Mutating a nanobody against RsfS

The target is the bacterial ribosomal silencing factor RsfS: MKFPTKDLLKKIVNLLEQHKAEDIVVLDLSELSYVTDFFVICTGRSETHLEALAEELEFGLKREGIMVWGVEGRKGGRWILLDYGDIVVHIFTPEGRLFFDLERIWNQARKVEPHSL

The starting nanobody, numbered sequentially along its chain, is: QVQLQESGGGLVQAGGSLRLSCTTSGLDLDKLILSWFRQAPGEEREFVGAINAALNRIDYADSVKGRFTISRDNAKNTFYLQMNSLKTEDTAVYYCAAFNLFLDEKTPRLLYWGQGTQVTVSS

A model of the two together, with the target as the first chain:
Amino acid sequence: MKFPTKDLLKKIVNLLEQHKAEDIVVLDLSELSYVTDFFVICTGRSETHLEALAEELEFGLKREGIMVWGVEGRKGGRWILLDYGDIVVHIFTPEGRLFFDLERIWNQARKVEPHSL
Amino acid sequence: QVQLQESGGGLVQAGGSLRLSCTTSGLDLDKLILSWFRQAPGEEREFVGAINAALNRIDYADSVKGRFTISRDNAKNTFYLQMNSLKTEDTAVYYCAAFNLFLDEKTPRLLYWGQGTQVTVSS
């Protein structure tokens, strides 16, 4: 791991907060998943806000030498995924968040308080 | 290897019906969100509908509600898009996509796409 995962998690949460992402939730999957350690889940108000959040997150991390591994769902969706390896960021519209309901699917994951980072 | 393969596209007259299939391999249907998208020439890809198999929830785009139905057959590793009352504006390449809710070393990707199948609705 080039950056400590907790430092990257803190950067991601801060950028999302700075750009007005709502209801940020961090799920610790490290004991439940073999391929990623954390989901960061948040809500944007509209498809345009989702795009802006994804762009600001990608840009802000790129300035610090942190490159996204993949981005999915960017256009026409209720959801954008940014894969940073040990951390996967999910940006949903309110409707998309209810439909995916990742917090219910992963209800055994420990929730990490975003401000405790 | 994980694969998604669409089938069932073709030419149909307006008012007609088609059923599209998406056959999966390497994935457990009960651990997926399975989605249909479509793309008409010169347009962006458009959400059609999805099933969250883990929670048994189904959602549709407003433009297809009441006309299109998503279903699945776990024994065949297949999910379907039943398209009724077809309109010329439904003409597009239809794609299935799978969001993998339960990552493991055999299925490390979060999202998989099929190759697409053409649906053409003539007036």

Nothing here is measured in a lab; every structure and every outcome is a computed prediction.

After the E105S mutation in the binder's CDR3 loop, does predicted binding go down? No, it stays about level. The glutamate has no steady partner on the target, and the serine only grazes target Y34, so the negative charge seems to matter little here. The starting design remains the parent, the best design so far, on which the next step builds.

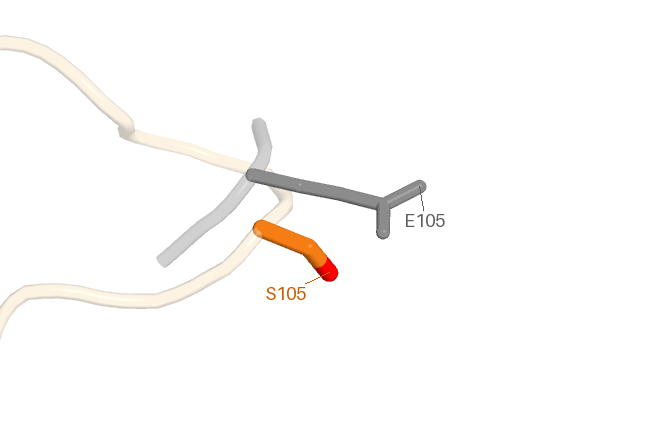
E105S has no target residue near enough to draw; in the close-ups, the old side chain is gray, the new one orange and target residues blue. Throughout, dashed lines are the polar contacts of just the one model drawn; the text follows the consensus of the predictions, so the two can differ.

Does F102I, also in CDR3, enhance predicted binding? No, it is essentially unaltered. The phenylalanine rests against target I105, whereas the isoleucine keeps no lasting hold on the target. A contact disappears at no clear cost, which suggests that it carries little of the load. The parent keeps F102.

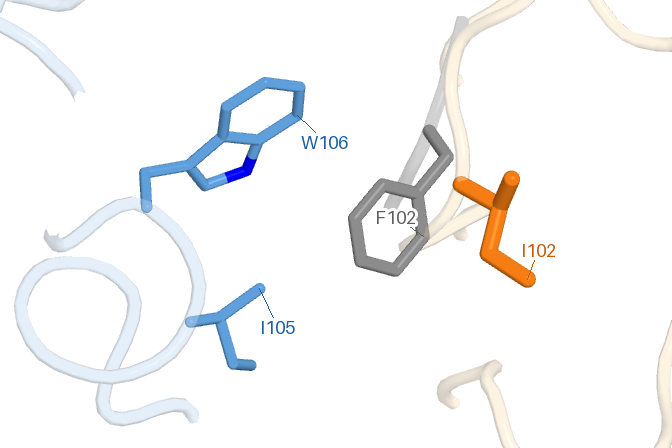
F102I is shown with target I105 and W106.

Which better describes the CDR1 variant I33W: a stronger predicted binder than the parent, or a weaker one? A weaker one. The isoleucine lies against the ring of target F100, and with tryptophan the binder can no longer be placed with confidence. The bulky indole probably needs more room than this spot offers, and it is dropped.

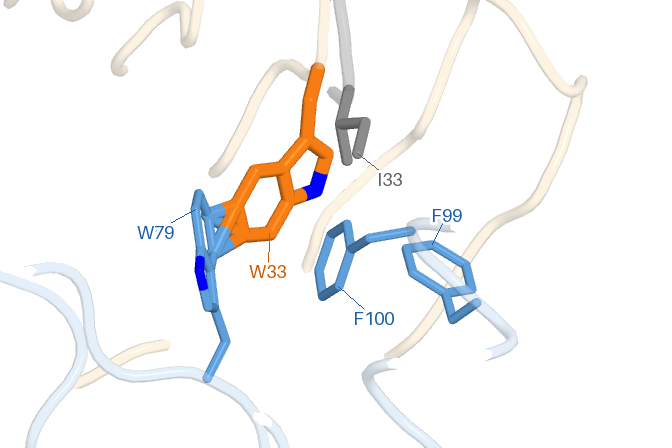
I33W appears beside target W79, F99 and F100.

Does modelled binding survive E105F in CDR3 intact? Yes, with little change. Where the glutamate has no regular contact, the phenylalanine settles against target Y34. Pairing aromatic rings can be favorable, but an acid, a small polar residue and a ring all fare alike here, so the position looks peripheral. The parent stays.

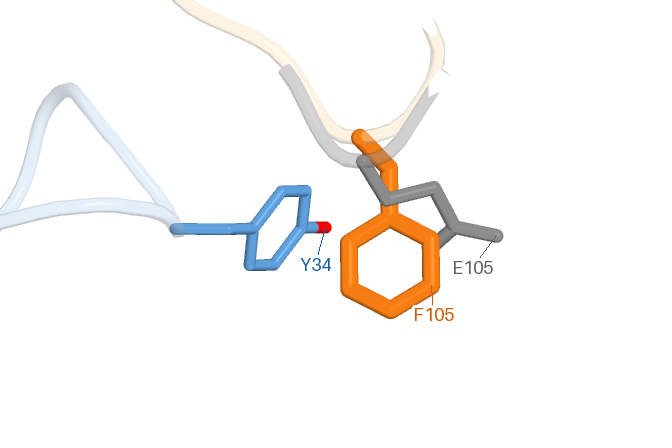
E105F is drawn with target Y34.

Would you expect N52Y, in CDR2, to push predicted affinity up or down? Down, and a long way. The asparagine hydrogen-bonds to the backbone of target F99 and F100 while leaning on target F99. The tyrosine variant yields no reliable pose. Backbone hydrogen bonds demand precise distances, and a long ring is unlikely to reproduce what a short amide does. N52 is kept.

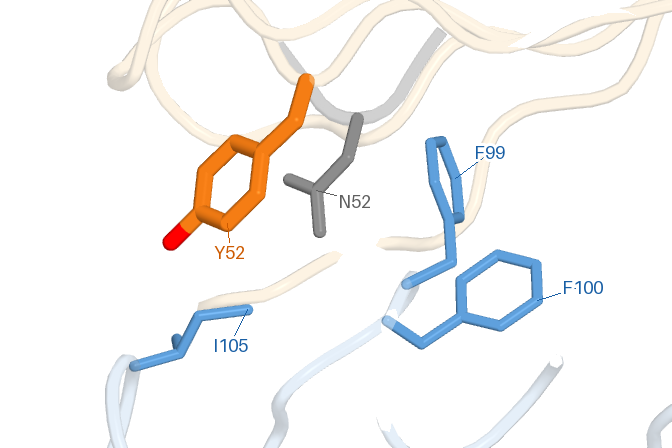
N52Y is shown with target F99, F100 and I105.

After L55G, further along CDR2, does predicted binding fall? Yes, sharply. The leucine touches target D101, R104 and I105, while the glycine variant has no trustworthy placement. Glycine removes the side chain and frees the backbone, so lost packing or a looser loop could be responsible. The parent is unchanged.

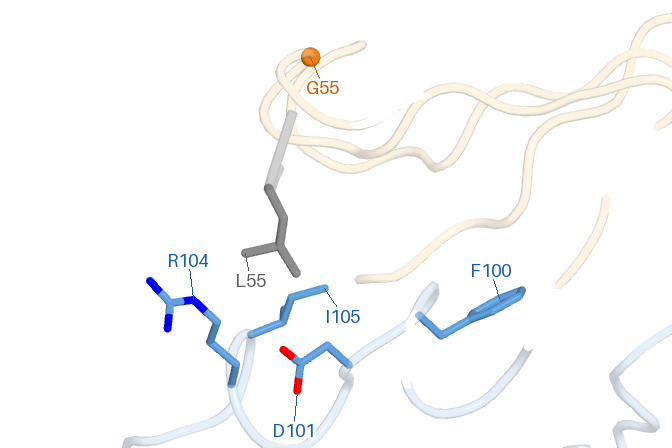
L55G is laid onto the parent's pose, with target F100, D101, R104 and I105.

Does I33V/A54Y/L55N/E105S, which spans all three CDRs, enhance predicted binding? Yes, it does, and this variant becomes the parent. Binder V33 keeps the isoleucine's contact with target F100 and adds target F99. Binder Y54 packs against target I105, which the alanine scarcely reaches. Binder N55 trades the leucine's packing for a hydrogen bond to the backbone of target F99, while S105, like the glutamate, has no steady partner. Elsewhere, binder R57 loses its salt bridge to target D101.

Closer nonpolar packing and the new hydrogen bond could explain the gain, but no single mutation can take the credit. We do learn that position 55 can do without leucine, at least in this company.

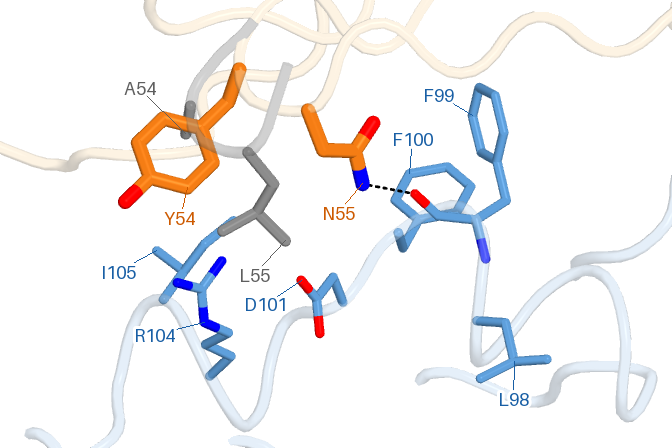
L55N and A54Y appear with target L98, F99, F100, D101, R104 and I105.

Is N52W/N55L/L101M/L110M, across CDR2 and CDR3, predicted to be a stronger binder than this new parent, or a weaker one? A far weaker one, and it is discarded. In the parent, N52 and N55 hydrogen-bond to the target's backbone, L101 engages target I105 and W106, and L110 sits on target F39 and V88. The variant's pose is too uncertain to read. Given N52Y, the large ring at 52 is a natural suspect, though the other mutations may contribute.

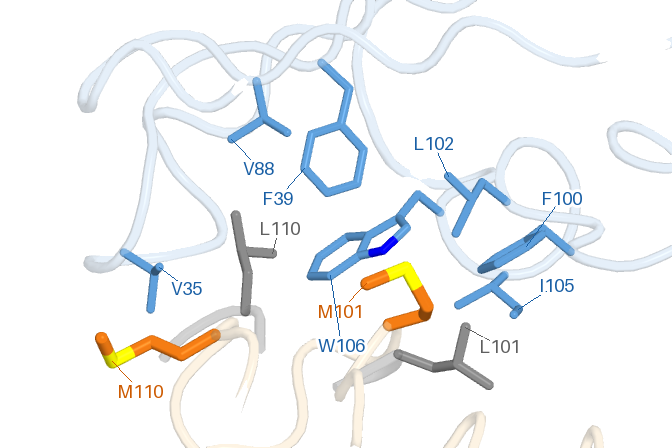
L101M and L110M are laid onto the parent's pose, with target residues including F39, V88, I105 and W106.

Does predicted binding come through Y54I in CDR2 intact? No, it weakens, so Y54 stays. Both side chains meet target I105, and the variant even gains a contact between framework E44 and target K75. The contacts do not explain the loss, although a broad ring may cover target I105 better than a branched chain does.

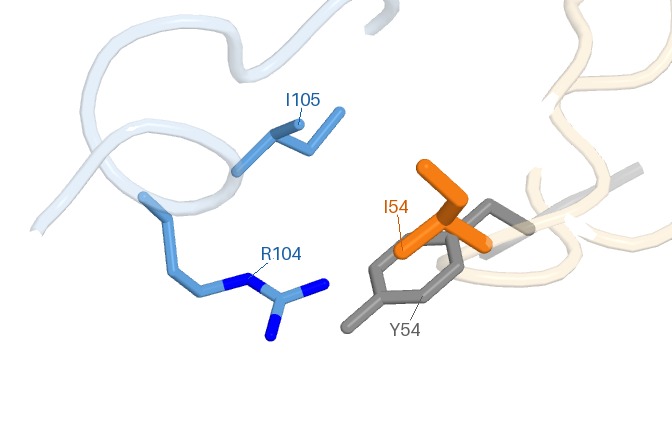
Y54I is shown beside target R104 and I105.

Which way would you say R57K/L101N/L103F/L111F moves predicted affinity? Down. In CDR2, K57 still touches target F99 but lacks the arginine's hydrogen bond to the backbone of target L98. In CDR3, N101 stays against target I105 but loses the backbone hydrogen bond to target W106. Binder F103 keeps target V35 and exchanges target W106 for F39, while binder F111 keeps target E72 and adds W79. Framework W113 gains a hydrogen bond to target E72.

A polar amide at 101 may suit its oily surroundings poorly, but this step cannot separate the causes. None of these mutations is kept.

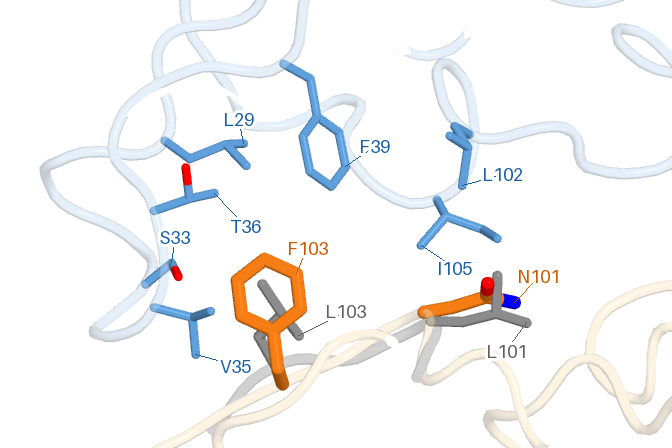
L103F and L101N are drawn with target residues including V35, F39, L102 and I105.

After L101W alone, does modelled binding go down? Yes, it does. The tryptophan preserves the leucine's contact with target I105 and its backbone hydrogen bond to target W106, and also reaches target H90, F100 and L102. Binder E44 and Y54 pick up target K75 and R104, respectively, while the binder's own F99 loses target L81. Perhaps the indole crowds its CDR3 neighbor; touching more of the target need not mean fitting it better. The parent keeps L101.

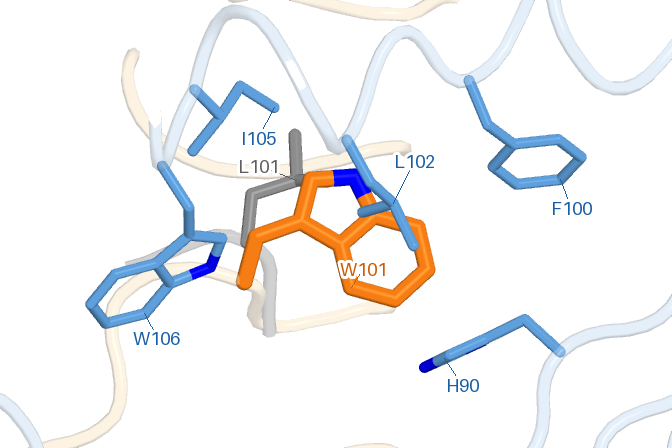
L101W appears with target H90, F100, L102, I105 and W106.

Does L111V, near the end of CDR3, enhance predicted binding? Yes, and the variant takes over as parent. Leucine and valine both lie against target E72, so the visible differences are elsewhere. Binder E44 now meets target K75, binder F47 meets target W79, and binder L110 meets target D83, while binder F99 loses target L81. The shorter side chain may let the framework settle closer to the target.

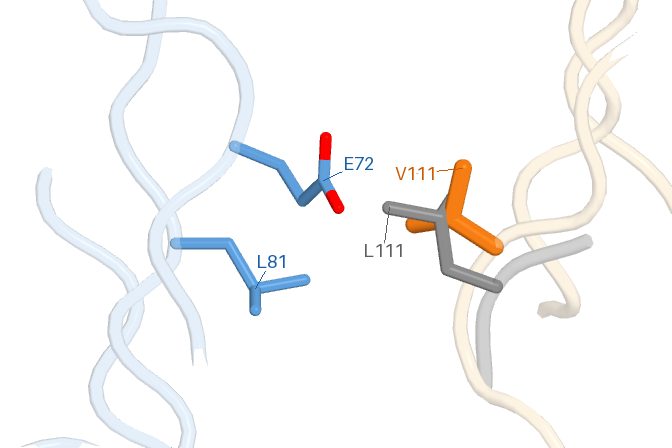
L111V is shown with target E72 and L81.

Which better describes R57V in CDR2: a stronger predicted binder, or a weaker one? Neither; it comes out about equal, and R57 stays. In this parent the arginine simply rests on target F99, and valine does the same. Its earlier salt bridge and hydrogen bond are already absent, so nonpolar contact may be all it supplies.

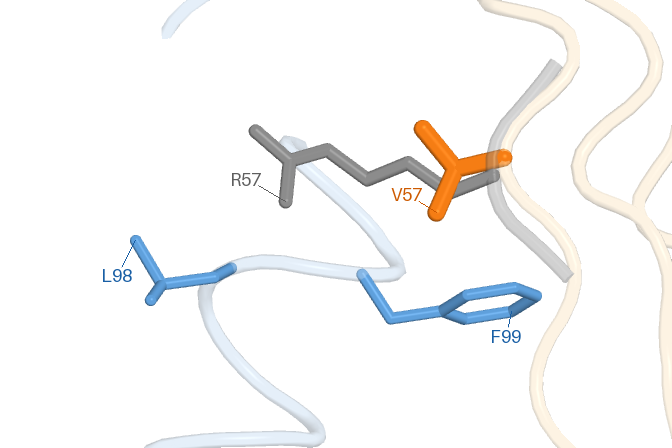
R57V is drawn beside target L98 and F99.

Does predicted binding survive F99Y in the binder's CDR3? Yes, and it improves, giving us a new parent. The phenylalanine lies against target W79. The tyrosine instead nestles among target L81, H90, F100 and L102, and hydrogen-bonds to that histidine. Binder L110 and V111 lose their contacts with target D83 and E72, respectively. Tyrosine adds only a hydroxyl, which plausibly suits a mostly hydrophobic pocket containing a polar partner: the ring packs while the hydroxyl holds it in position.

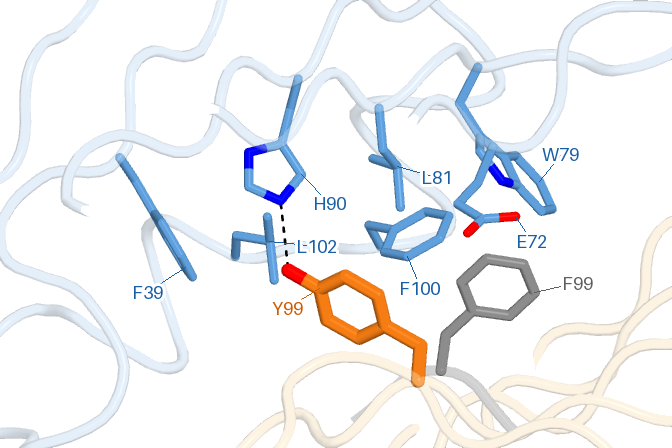
F99Y appears with target F39, E72, W79, L81, H90, F100 and L102.

What is your guess for A50V in CDR2: is predicted affinity up or down? Down, by a large margin. Both residues touch target F99, but their neighbors rearrange. Binder V33 loses target F99, and binder Y99 gives up both its packing and its hydrogen bond with target H90, meeting target W79 instead. Binder R57 gains a hydrogen bond to the backbone of target L98, and binder L101 reaches target L102, apparently without compensating. A little extra bulk in a tight spot seems enough to shift the interface. A50 stays.

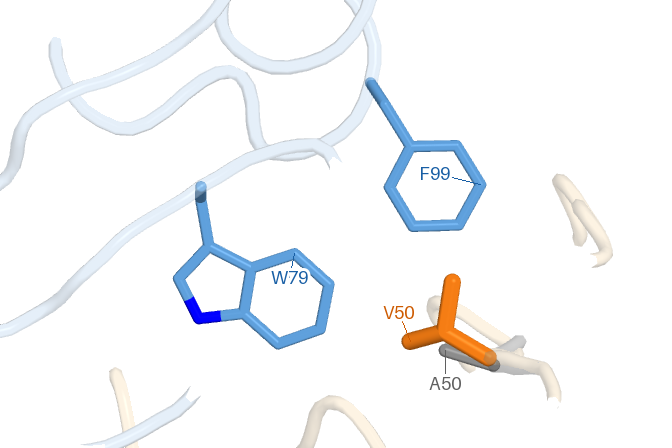
A50V is shown with target W79 and F99.

After I58N/L101V/L103I/P108L, does predicted binding drop? Yes, steeply, and the parent stands. Binder positions 58 in CDR2 and 108 in CDR3 only brush target F99 and V35, respectively, before and after. Binder V101 keeps the backbone hydrogen bond to target W106 but moves from target I105 to L102, which binder Y99 loses. Binder I103 retains target W106 but gives up the leucine's packing on target V35 and F39 and its backbone hydrogen bond to target S33. Valine and isoleucine branch close to the backbone and may distort the loop, as may losing the proline, but none is tested alone.

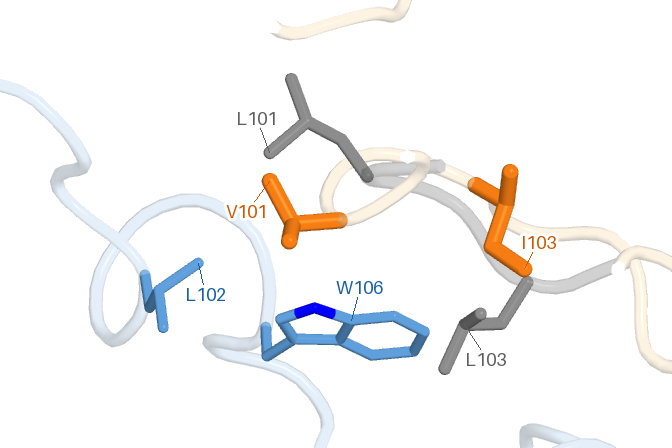
L103I and L101V appear with target L102 and W106, with the parent laid onto the new pose.

Does Y54L/Y99F/F102I/T107V, in CDR2 and CDR3, enhance modelled binding? No, it reduces it, and is set aside. Binder L54 still meets target I105, I102 only skims target I105 and W106 where the phenylalanine packs against I105, and position 107 remains at the fringe of target V35. Binder F99 leaves the tyrosine's pocket and its hydrogen bond to target H90 for target E72 and W79. The earlier single mutations point toward the two lost tyrosines more than F102I, though that is an inference.

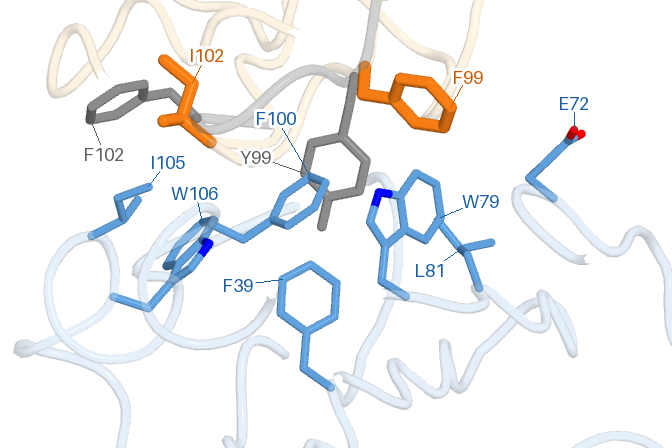
Y99F and F102I are drawn with target residues including E72, W79, I105 and W106.

Is the CDR2 variant N56G a stronger predicted binder than the parent, or a weaker one? Neither; they are roughly equivalent, and N56 stays. Neither residue holds a steady contact with the target. Compare the costly glycine next door at 55: tolerance seems to depend on whether the side chain removed is engaged with the target.

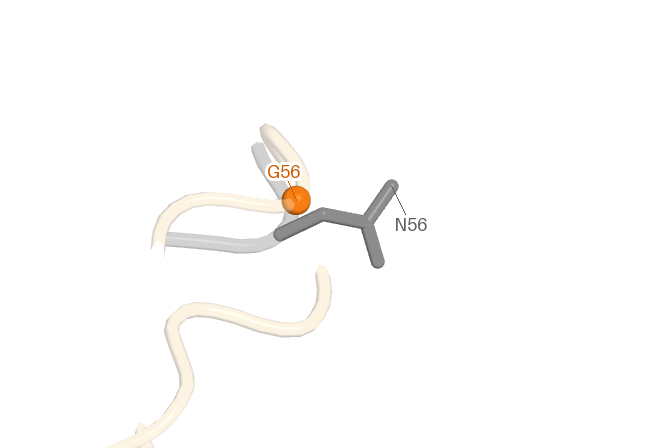
N56G is shown with no target residue close enough to draw.

Does predicted binding survive Y99V in CDR3 intact? No, it weakens greatly. The valine touches target W79 and F100 but loses target L81, L102 and H90, hydrogen bond included. Binder R57 gains a hydrogen bond to the backbone of target L98, and binder V111 regains target E72. Valine is probably too short to fill the pocket, and it has no hydroxyl to offer the histidine. Y99 is kept.

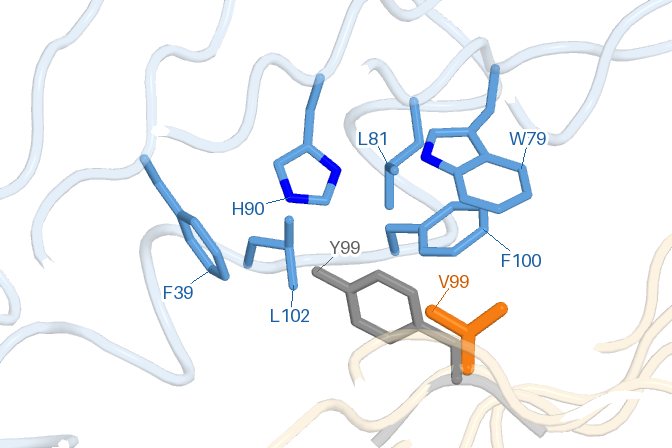
Y99V appears with target F39, W79, L81, H90, F100 and L102.

The best design overall therefore carries I33V/A54Y/L55N/F99Y/E105S/L111V. It is predicted to bind far better than the start, with moderate confidence in the modelled interface. Its sequence is: QVQLQESGGGLVQAGGSLRLSCTTSGLDLDKLVLSWFRQAPGEEREFVGAINAYNNRIDYADSVKGRFTISRDNAKNTFYLQMNSLKTEDTAVYYCAAYNLFLDSKTPRLVYWGQGTQVTVSS

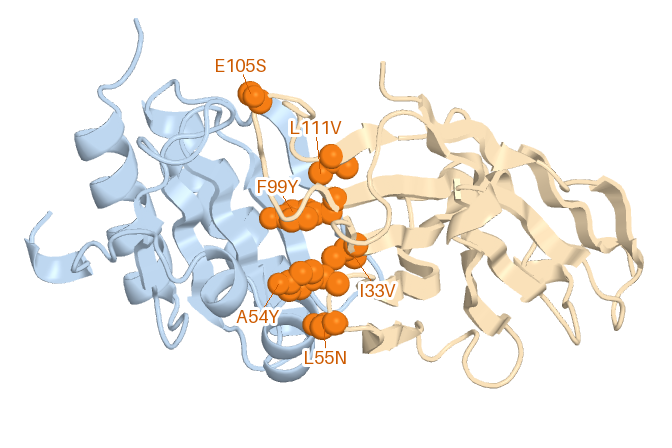
The whole final complex shows the target in pale blue, the binder in pale orange and the side chains that differ from the start as orange spheres.

So what does RsfS want from a binder? Around target F99 and F100, the predictions favor compact side chains: alanine at binder position 50, a modest aliphatic residue at 33, and asparagine at 52 to hydrogen-bond with the backbone, joined by another at 55 in the best design. They favor tyrosine at binder 54 against target I105, and tyrosine at binder 99 to pack among target L81, F100 and L102 while bonding to H90. The favored CDR3 keeps leucines at 101, 103 and 110 over target V35, F39, V88, I105 and W106, with the smaller valine at 111. Binder D59 and E43 form salt bridges with target R78 and K75, respectively, though no step tests their worth.

The predictions are largely indifferent to the single mutations tried at binder 56, 57, 102 and 105. They disfavor added bulk at 33, 50, 52 and 101, glycine at 55, and replacing either tyrosine at 54 or 99, even when the variant picks up new contacts.